# Nanobody substitutions against the ribonuclease P protein component

The target was the ribonuclease P protein component from Gammaproteobacteria.

Target sequence: MSLAPNIQQTLNNVAFNSALSGRFTPQDRLLTEHEYSYVFADPIKSADSCYTVLARRSQRTGPRLGVIVSKKNVARATARNRLKRIVRESFRQHKINLPAFDVVVICKKNSARKINKKLFEQLQNHWKFLHNHAQ

Starting nanobody, numbered sequentially along the chain: DVQLVESGGGLVQPGGSLRLSCAASESTIRMYALAWYRQGPGEQRELVAVINYGGKAAYADSVKGRFTISRDNAKNMVYLLMSNLRPEDTAVYYCNRFGSGPWGQGTQVTVSS

Structure prediction before any mutation:
Amino acid sequence: MSLAPNIQQTLNNVAFNSALSGRFTPQDRLLTEHEYSYVFADPIKSADSCYTVLARRSQRTGPRLGVIVSKKNVARATARNRLKRIVRESFRQHKINLPAFDVVVICKKNSARKINKKLFEQLQNHWKFLHNHAQ
Amino acid sequence: DVQLVESGGGLVQPGGSLRLSCAASESTIRMYALAWYRQGPGEQRELVAVINYGGKAAYADSVKGRFTISRDNAKNMVYLLMSNLRPEDTAVYYCNRFGSGPWGQGTQVTVSS
């Protein structure tokens, strides 16, 4: 019999998340090829129809994000910018609940075909995966 | 999961102070935002304080200004300094990563004359 709150209930505690999440700043980003290569060398992986999420234990203070949306997968620049914005906003909202991974989110071709609500829902499942697999 | 063991509870008079400690044994706490929760008699468990990776904290309104959460990543410790304690602070206090269970045994704090 479990008395512990489930992960979904805690992830939805808006008041504490808002007070602690803050803005998405350059310190929250993976900025260099070296930082991306670090993740690619030994990641854990979560994937679905819209995203491949790769993560590796960060050597810095908290979780950080890199987003890849290739022109090959998503031809229109406005669509690529939309997808990047959605991933960054989802990360910002969930950052306090994430373990301190360096995270690379690769947007697949199918992500451009989905409405915002579905994309946020799929990203939340990936953040839950990372939360559950930090150990 | 991170294994966290709470200690430092006890019996204290109203207006008194107490420092709770939480030790991690298996994993480094630097991977997580950390939190203290409490569960009073007949009540549901409630979030009391959270501290993020960089040391920024947030508190439940009922304890704001009286409680201070802190962390020591080098020692793998989380603390809750409780001041100006009131009878309604009586509860079992639990430490865990923010947003997670399962729960340990907790540490009992009783505020009574």

All structures and changes in binding described here were predicted by a computational model, not measured.

## Round 1: M31I

Changing M to I at binder position 31, in CDR1, weakened the modelled interaction. M31 had rested against target R57 and A100 and shared a backbone-to-backbone hydrogen bond with A100. The variant could not be placed reliably, so its contacts were unknown, but isoleucine branches near the backbone and may suit this close approach less than flexible methionine. The starting nanobody remained the parent sequence.

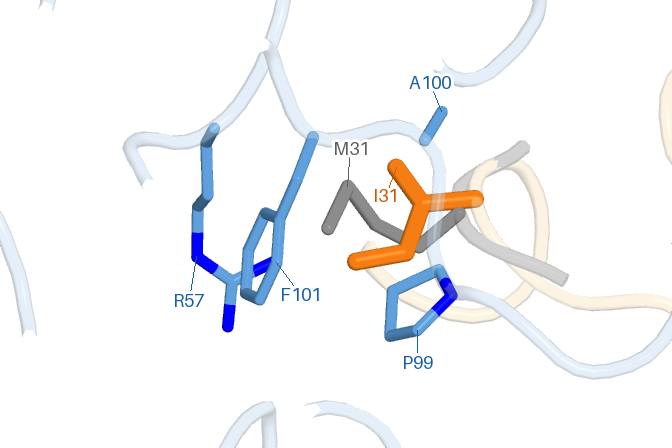
M31I near target R57, P99, A100 and F101, with the old side chain gray, the new one orange and target residues blue. Throughout, dashed lines are the polar contacts of just the one model drawn; the text follows the consensus of the predictions, so the two can differ.

## Round 2: R30F, R97L, G99T and P102R

This round combined R to F at position 30, R to L at 97, G to T at 99 and P to R at 102. Predicted affinity fell sharply, and the set was dropped. In CDR1, R30 had hydrogen-bonded to the backbone of target S58. In CDR3, R97 had hydrogen-bonded to target H131, while G99 and P102 made little or no contact. Hydrophobic side chains cannot supply those bonds, but with no dependable pose, no single substitution could be blamed.

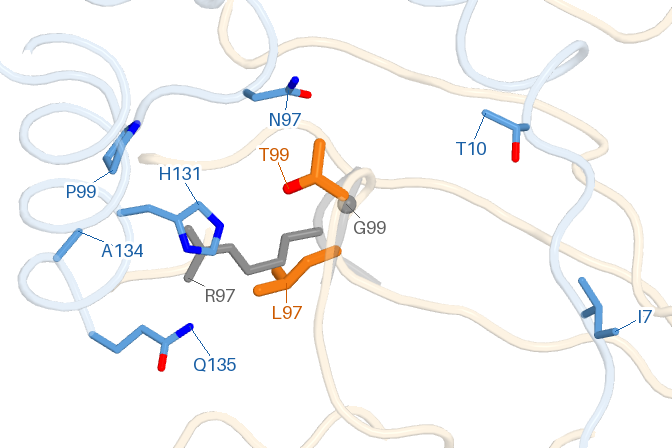
G99T and R97L with target residues including I7, T10, N97 and H131.

## Round 3: Y53H

Y to H at position 53, in CDR2, was predicted to be helpful and entered the parent sequence. Tyrosine had lain against target G62, P63 and A100, with hydrogen bonds to the backbone of K95, I96 and L98. Histidine contacted target T61, G62 and P63 and kept only the L98 bond. The smaller ring may have fitted more comfortably between these loops, outweighing the lost bonds.

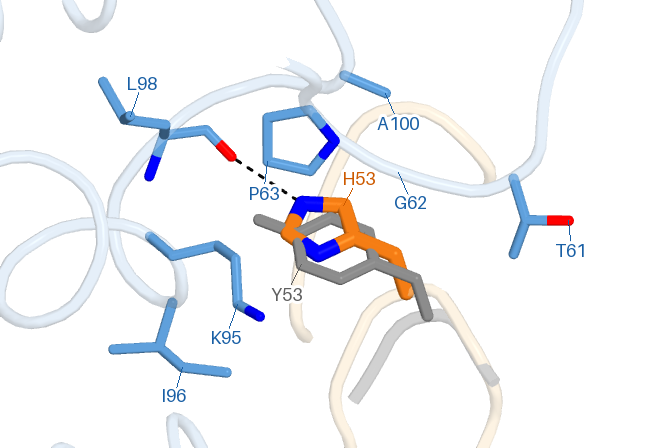
Y53H among target T61, G62, P63, K95, I96, L98 and A100.

## Round 4: S100L

With S to L at position 100, in CDR3, predicted affinity decreased. Leucine pressed against target H131, which serine had only grazed, but the nanobody shifted. Binder M31 gained contact with target F101 and binder Y32 a hydrogen bond to H131, while binder R30 moved away from the like-charged target R57 and lost its bond to S58. The rearrangement apparently cost more than it offered, and serine stayed.

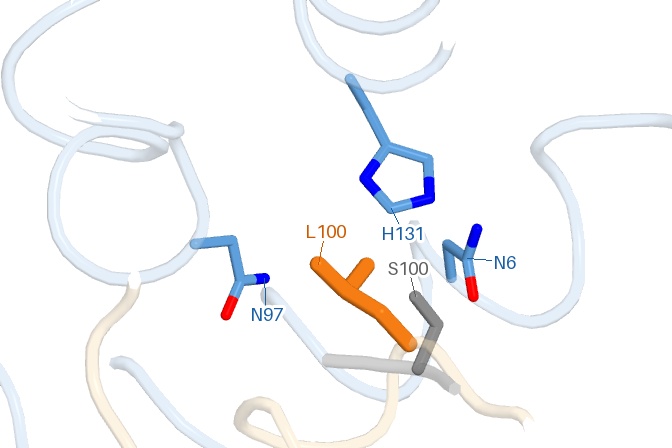
S100L with target N6, N97 and H131.

## Round 5: G99N

The modelled interaction grew stronger with G to N at position 99, in CDR3. Glycine had scarcely reached target N97, whereas asparagine hydrogen-bonded to target T10 and N97 and also packed against T10. Its amide can both donate and accept hydrogen bonds, which probably suited these polar neighbours. The substitution was carried forward.

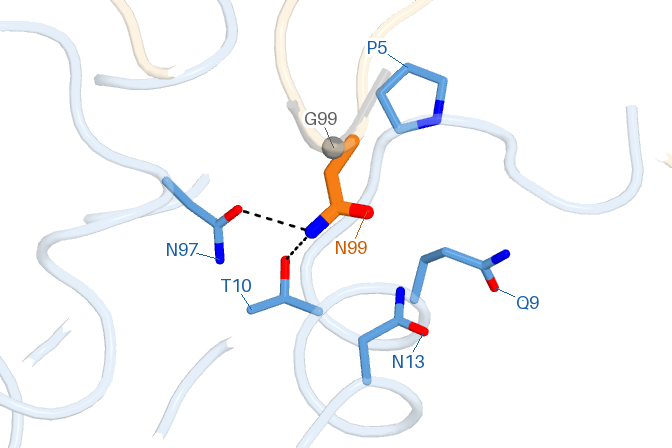
G99N with target residues including T10, N13 and N97.

## Round 6: Y59V

Y to V at position 59, in CDR2, was predicted to be harmless, leaving the interaction about the same. Both residues only brushed target F16, suggesting that the aromatic ring contributed little at this edge of the interface. The parent sequence kept tyrosine.

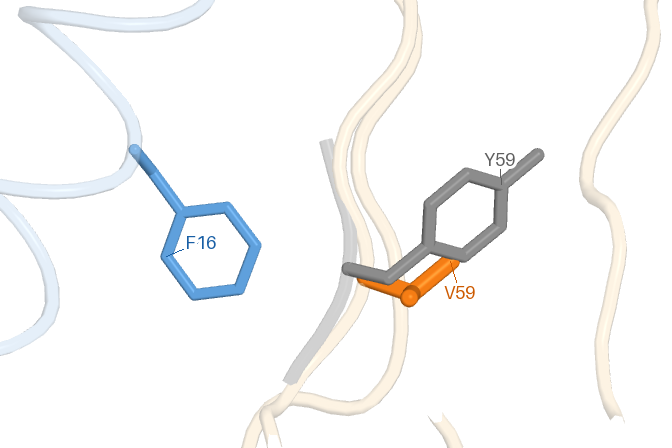
Y59V beside target F16.

## Round 7: T28I, N52D, A57M and Y59V

T to I at position 28, in CDR1, came with three CDR2 substitutions: N to D at 52, A to M at 57 and Y to V at 59. Predicted affinity increased, and all four joined the parent sequence.

None made a substantial contact itself. Position 28 lost its faint contact with target R57, and the others stayed on the fringes of target F16, L20 or I96. Elsewhere, binder E26 formed a salt bridge with target R57, and binder Y32 packed against target H131 and bonded to its backbone, while binder R97 lost its hydrogen bonds to H131. The benefit may therefore have been indirect, and could not be assigned to one substitution.

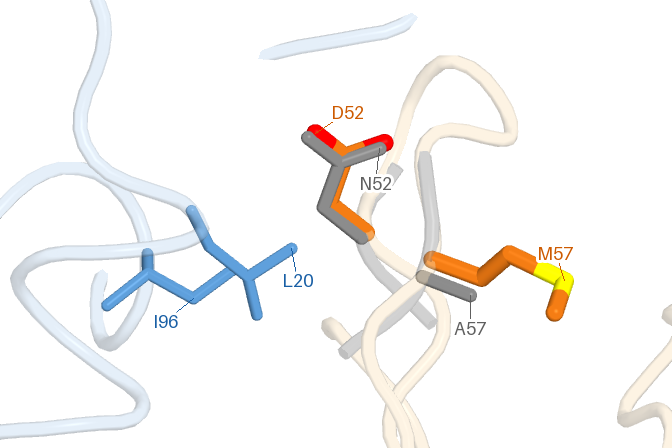
N52D and A57M near target L20 and I96.

## Round 8: S27F, V50L, H53E and S100K

The substitutions were S to F at position 27, V to L at 50, H to E at 53 and S to K at 100. Together they were predicted to be very harmful and were discarded. No reliable complex emerged. In the parent sequence, S27 was peripheral, V50 lay against target F16 and L20, H53 contacted target G62, P63, I96 and L98, and S100 hydrogen-bonded to target H131. Crowding at 50 or a negative charge near backbone carbonyls at 53 could have contributed, but neither was tested alone.

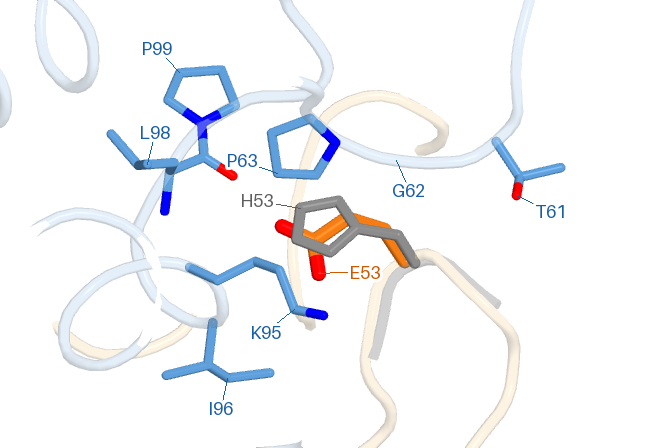
H53E laid onto the earlier design's pose, with target residues including G62, P63, I96 and L98.

## Round 9: E26D

E to D at position 26, in CDR1, lowered predicted affinity and was not kept. Aspartate retained the negative charge but lost the salt bridge to target R57, probably because its shorter side chain could not reach. A new contact between binder I28 and target A134 did not make up the difference.

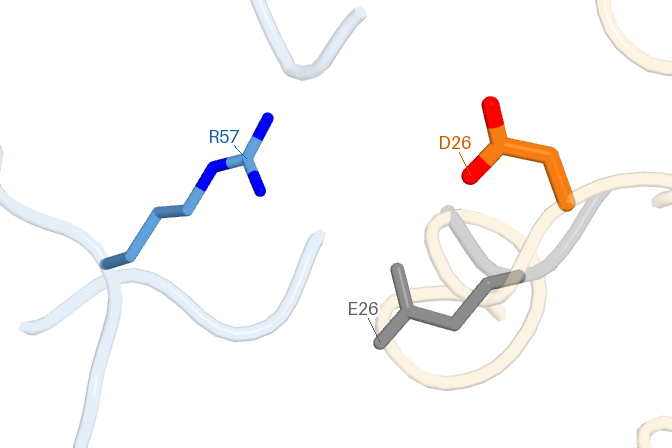
E26D with target R57.

## Round 10: E26L

After E to L at position 26, the modelled interaction was weaker than that of the parent sequence, which was retained. Uncharged leucine could not pair with target R57 and found no lasting hydrophobic contact in exchange.

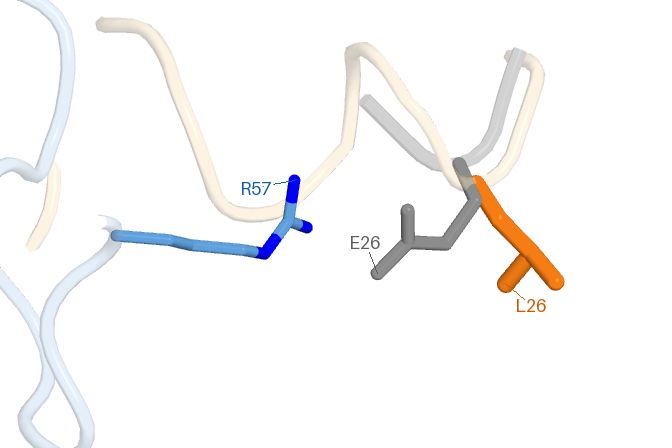
E26L with target R57.

## Round 11: P102A

P to A at position 102, in CDR3, was predicted to be harmful. Neither residue consistently touched the target, yet binder S100 lost its hydrogen bond to target H131. Proline restricts the backbone and may have held the loop in position for that bond. It remained in the parent sequence.

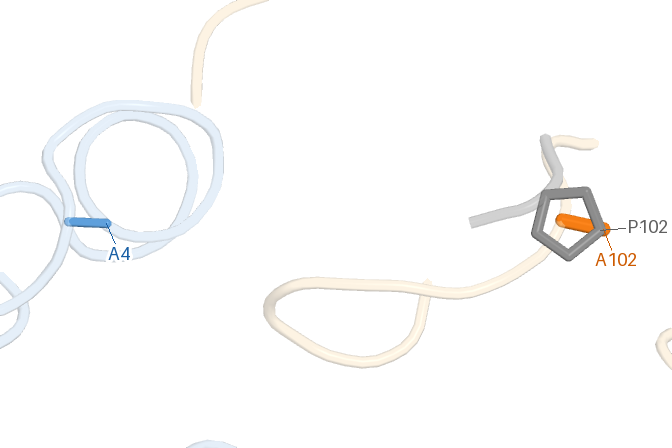
P102A with target A4.

## Round 12: V59P, R97Q, F98W and N99Y

V to P at position 59 accompanied R to Q at 97, F to W at 98 and N to Y at 99. The modelled interaction became much weaker, and none was retained.

Position 59 still only skimmed target F16, and binder Q97 gained a hydrogen bond to target Q135. Binder W98 kept contact with target F16 but exchanged N17 and I96 for N13 and N97, hydrogen-bonding to the latter. Binder Y99 leaned on target H131, giving up asparagine's bonds to target N13 and N97, and binder S100 lost its bond to H131. The larger rings may have disrupted the fit of CDR3, although their effects were not isolated.

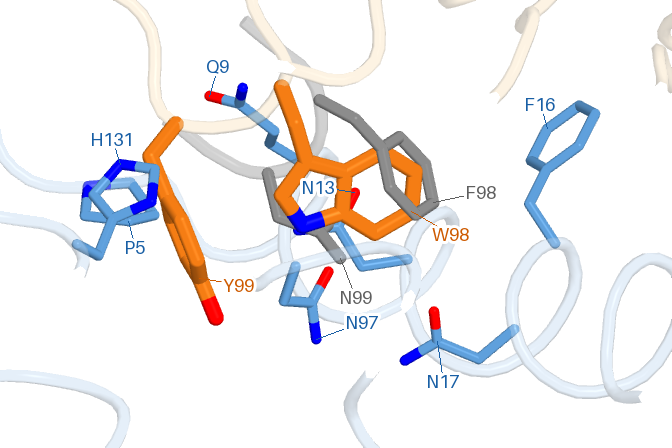
F98W and N99Y with target residues including N13, F16, N17, N97 and H131.

## Round 13: M31I, K56N, V59I and S100L

Combining M to I at position 31, K to N at 56, V to I at 59 and S to L at 100 greatly decreased predicted affinity, so the parent sequence stood. The variant's placement was too uncertain to read. M31I and S100L had each been unfavourable in earlier backgrounds. Binder K56 had packed against target L20 and bonded to the backbone of A19, a reach that asparagine might lack, whereas V59 had hardly met the target.

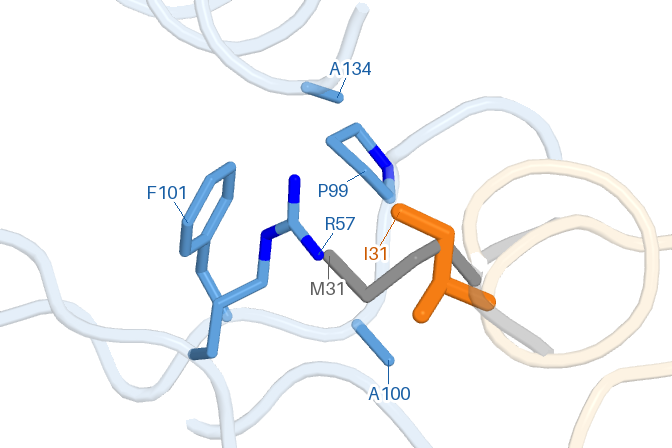
M31I with target R57, P99, A100, F101 and A134.

## Round 14: E26Q

E to Q at position 26 weakened the modelled interaction and was set aside. The salt bridge to target R57 disappeared, as did the contact between binder F98 and target N17. Glutamine has about the length of glutamate without its charge. Taken with aspartate and leucine, this suggested that the position needed both reach and negative charge.

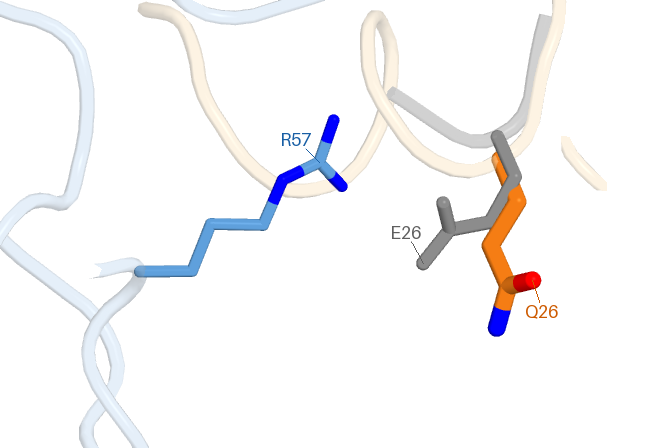
E26Q with target R57.

## Round 15: E26F, Y32M, G54L and M57I

This round introduced E to F at position 26, Y to M at 32, G to L at 54 and M to I at 57. The combination was predicted to be strongly harmful and was not adopted. It removed the glutamate that paired with target R57 and the tyrosine that lay against target P99, H131 and A134 and bonded to the H131 backbone. Binder G54 and M57 had made little or no contact. Without a trustworthy pose, the lost CDR1 interactions were only a plausible explanation.

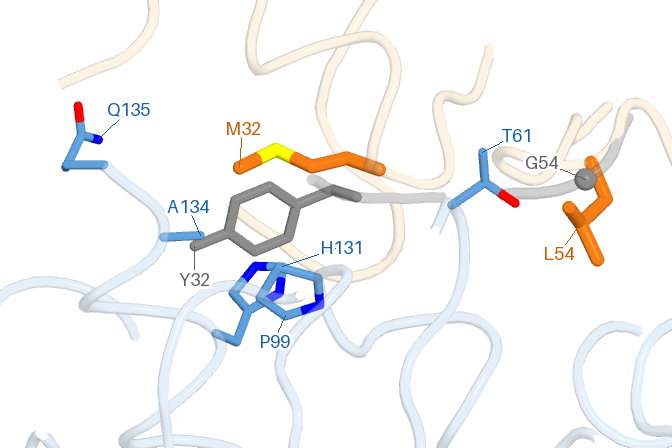
Y32M and G54L with target T61, P99, H131, A134 and Q135.

## The design with T28I, N52D, Y53H, A57M, Y59V and G99N

The best design came from round 7 and included the substitutions from rounds 3 and 5. Its modelled interaction was far stronger than that of the starting nanobody, with moderate confidence in the predicted interface.

Final sequence: DVQLVESGGGLVQPGGSLRLSCAASESIIRMYALAWYRQGPGEQRELVAVIDHGGKMAVADSVKGRFTISRDNAKNMVYLLMSNLRPEDTAVYYCNRFNSGPWGQGTQVTVSS

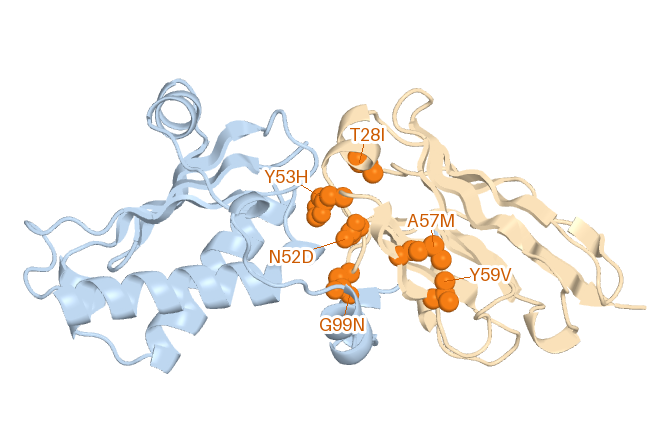
The final complex, with the target pale blue, the binder pale orange and side chains that differ from the start as orange spheres.

## What the predictions favoured

In CDR1, the predictions favoured glutamate at 26 to reach target R57, flexible methionine at 31 against target R57 and P99 to F101, and tyrosine at 32 beside target H131. In CDR2, histidine was preferred to tyrosine at 53, next to target G62 and P63. Binder L47, V50, A58 and F98, with the long side chain of K56, covered the hydrophobic patch around target F16 and L20, though none was varied alone. CDR3 did best with small hydrogen-bonding residues, N99 facing target N13 and N97 in the final model and S100 facing target H131, together with proline at 102.

The predictions argued against shortening or neutralising E26, and against isoleucine at 31, leucine at 100 or alanine at 102. Every combination that replaced several established contact residues at once sharply lowered predicted affinity.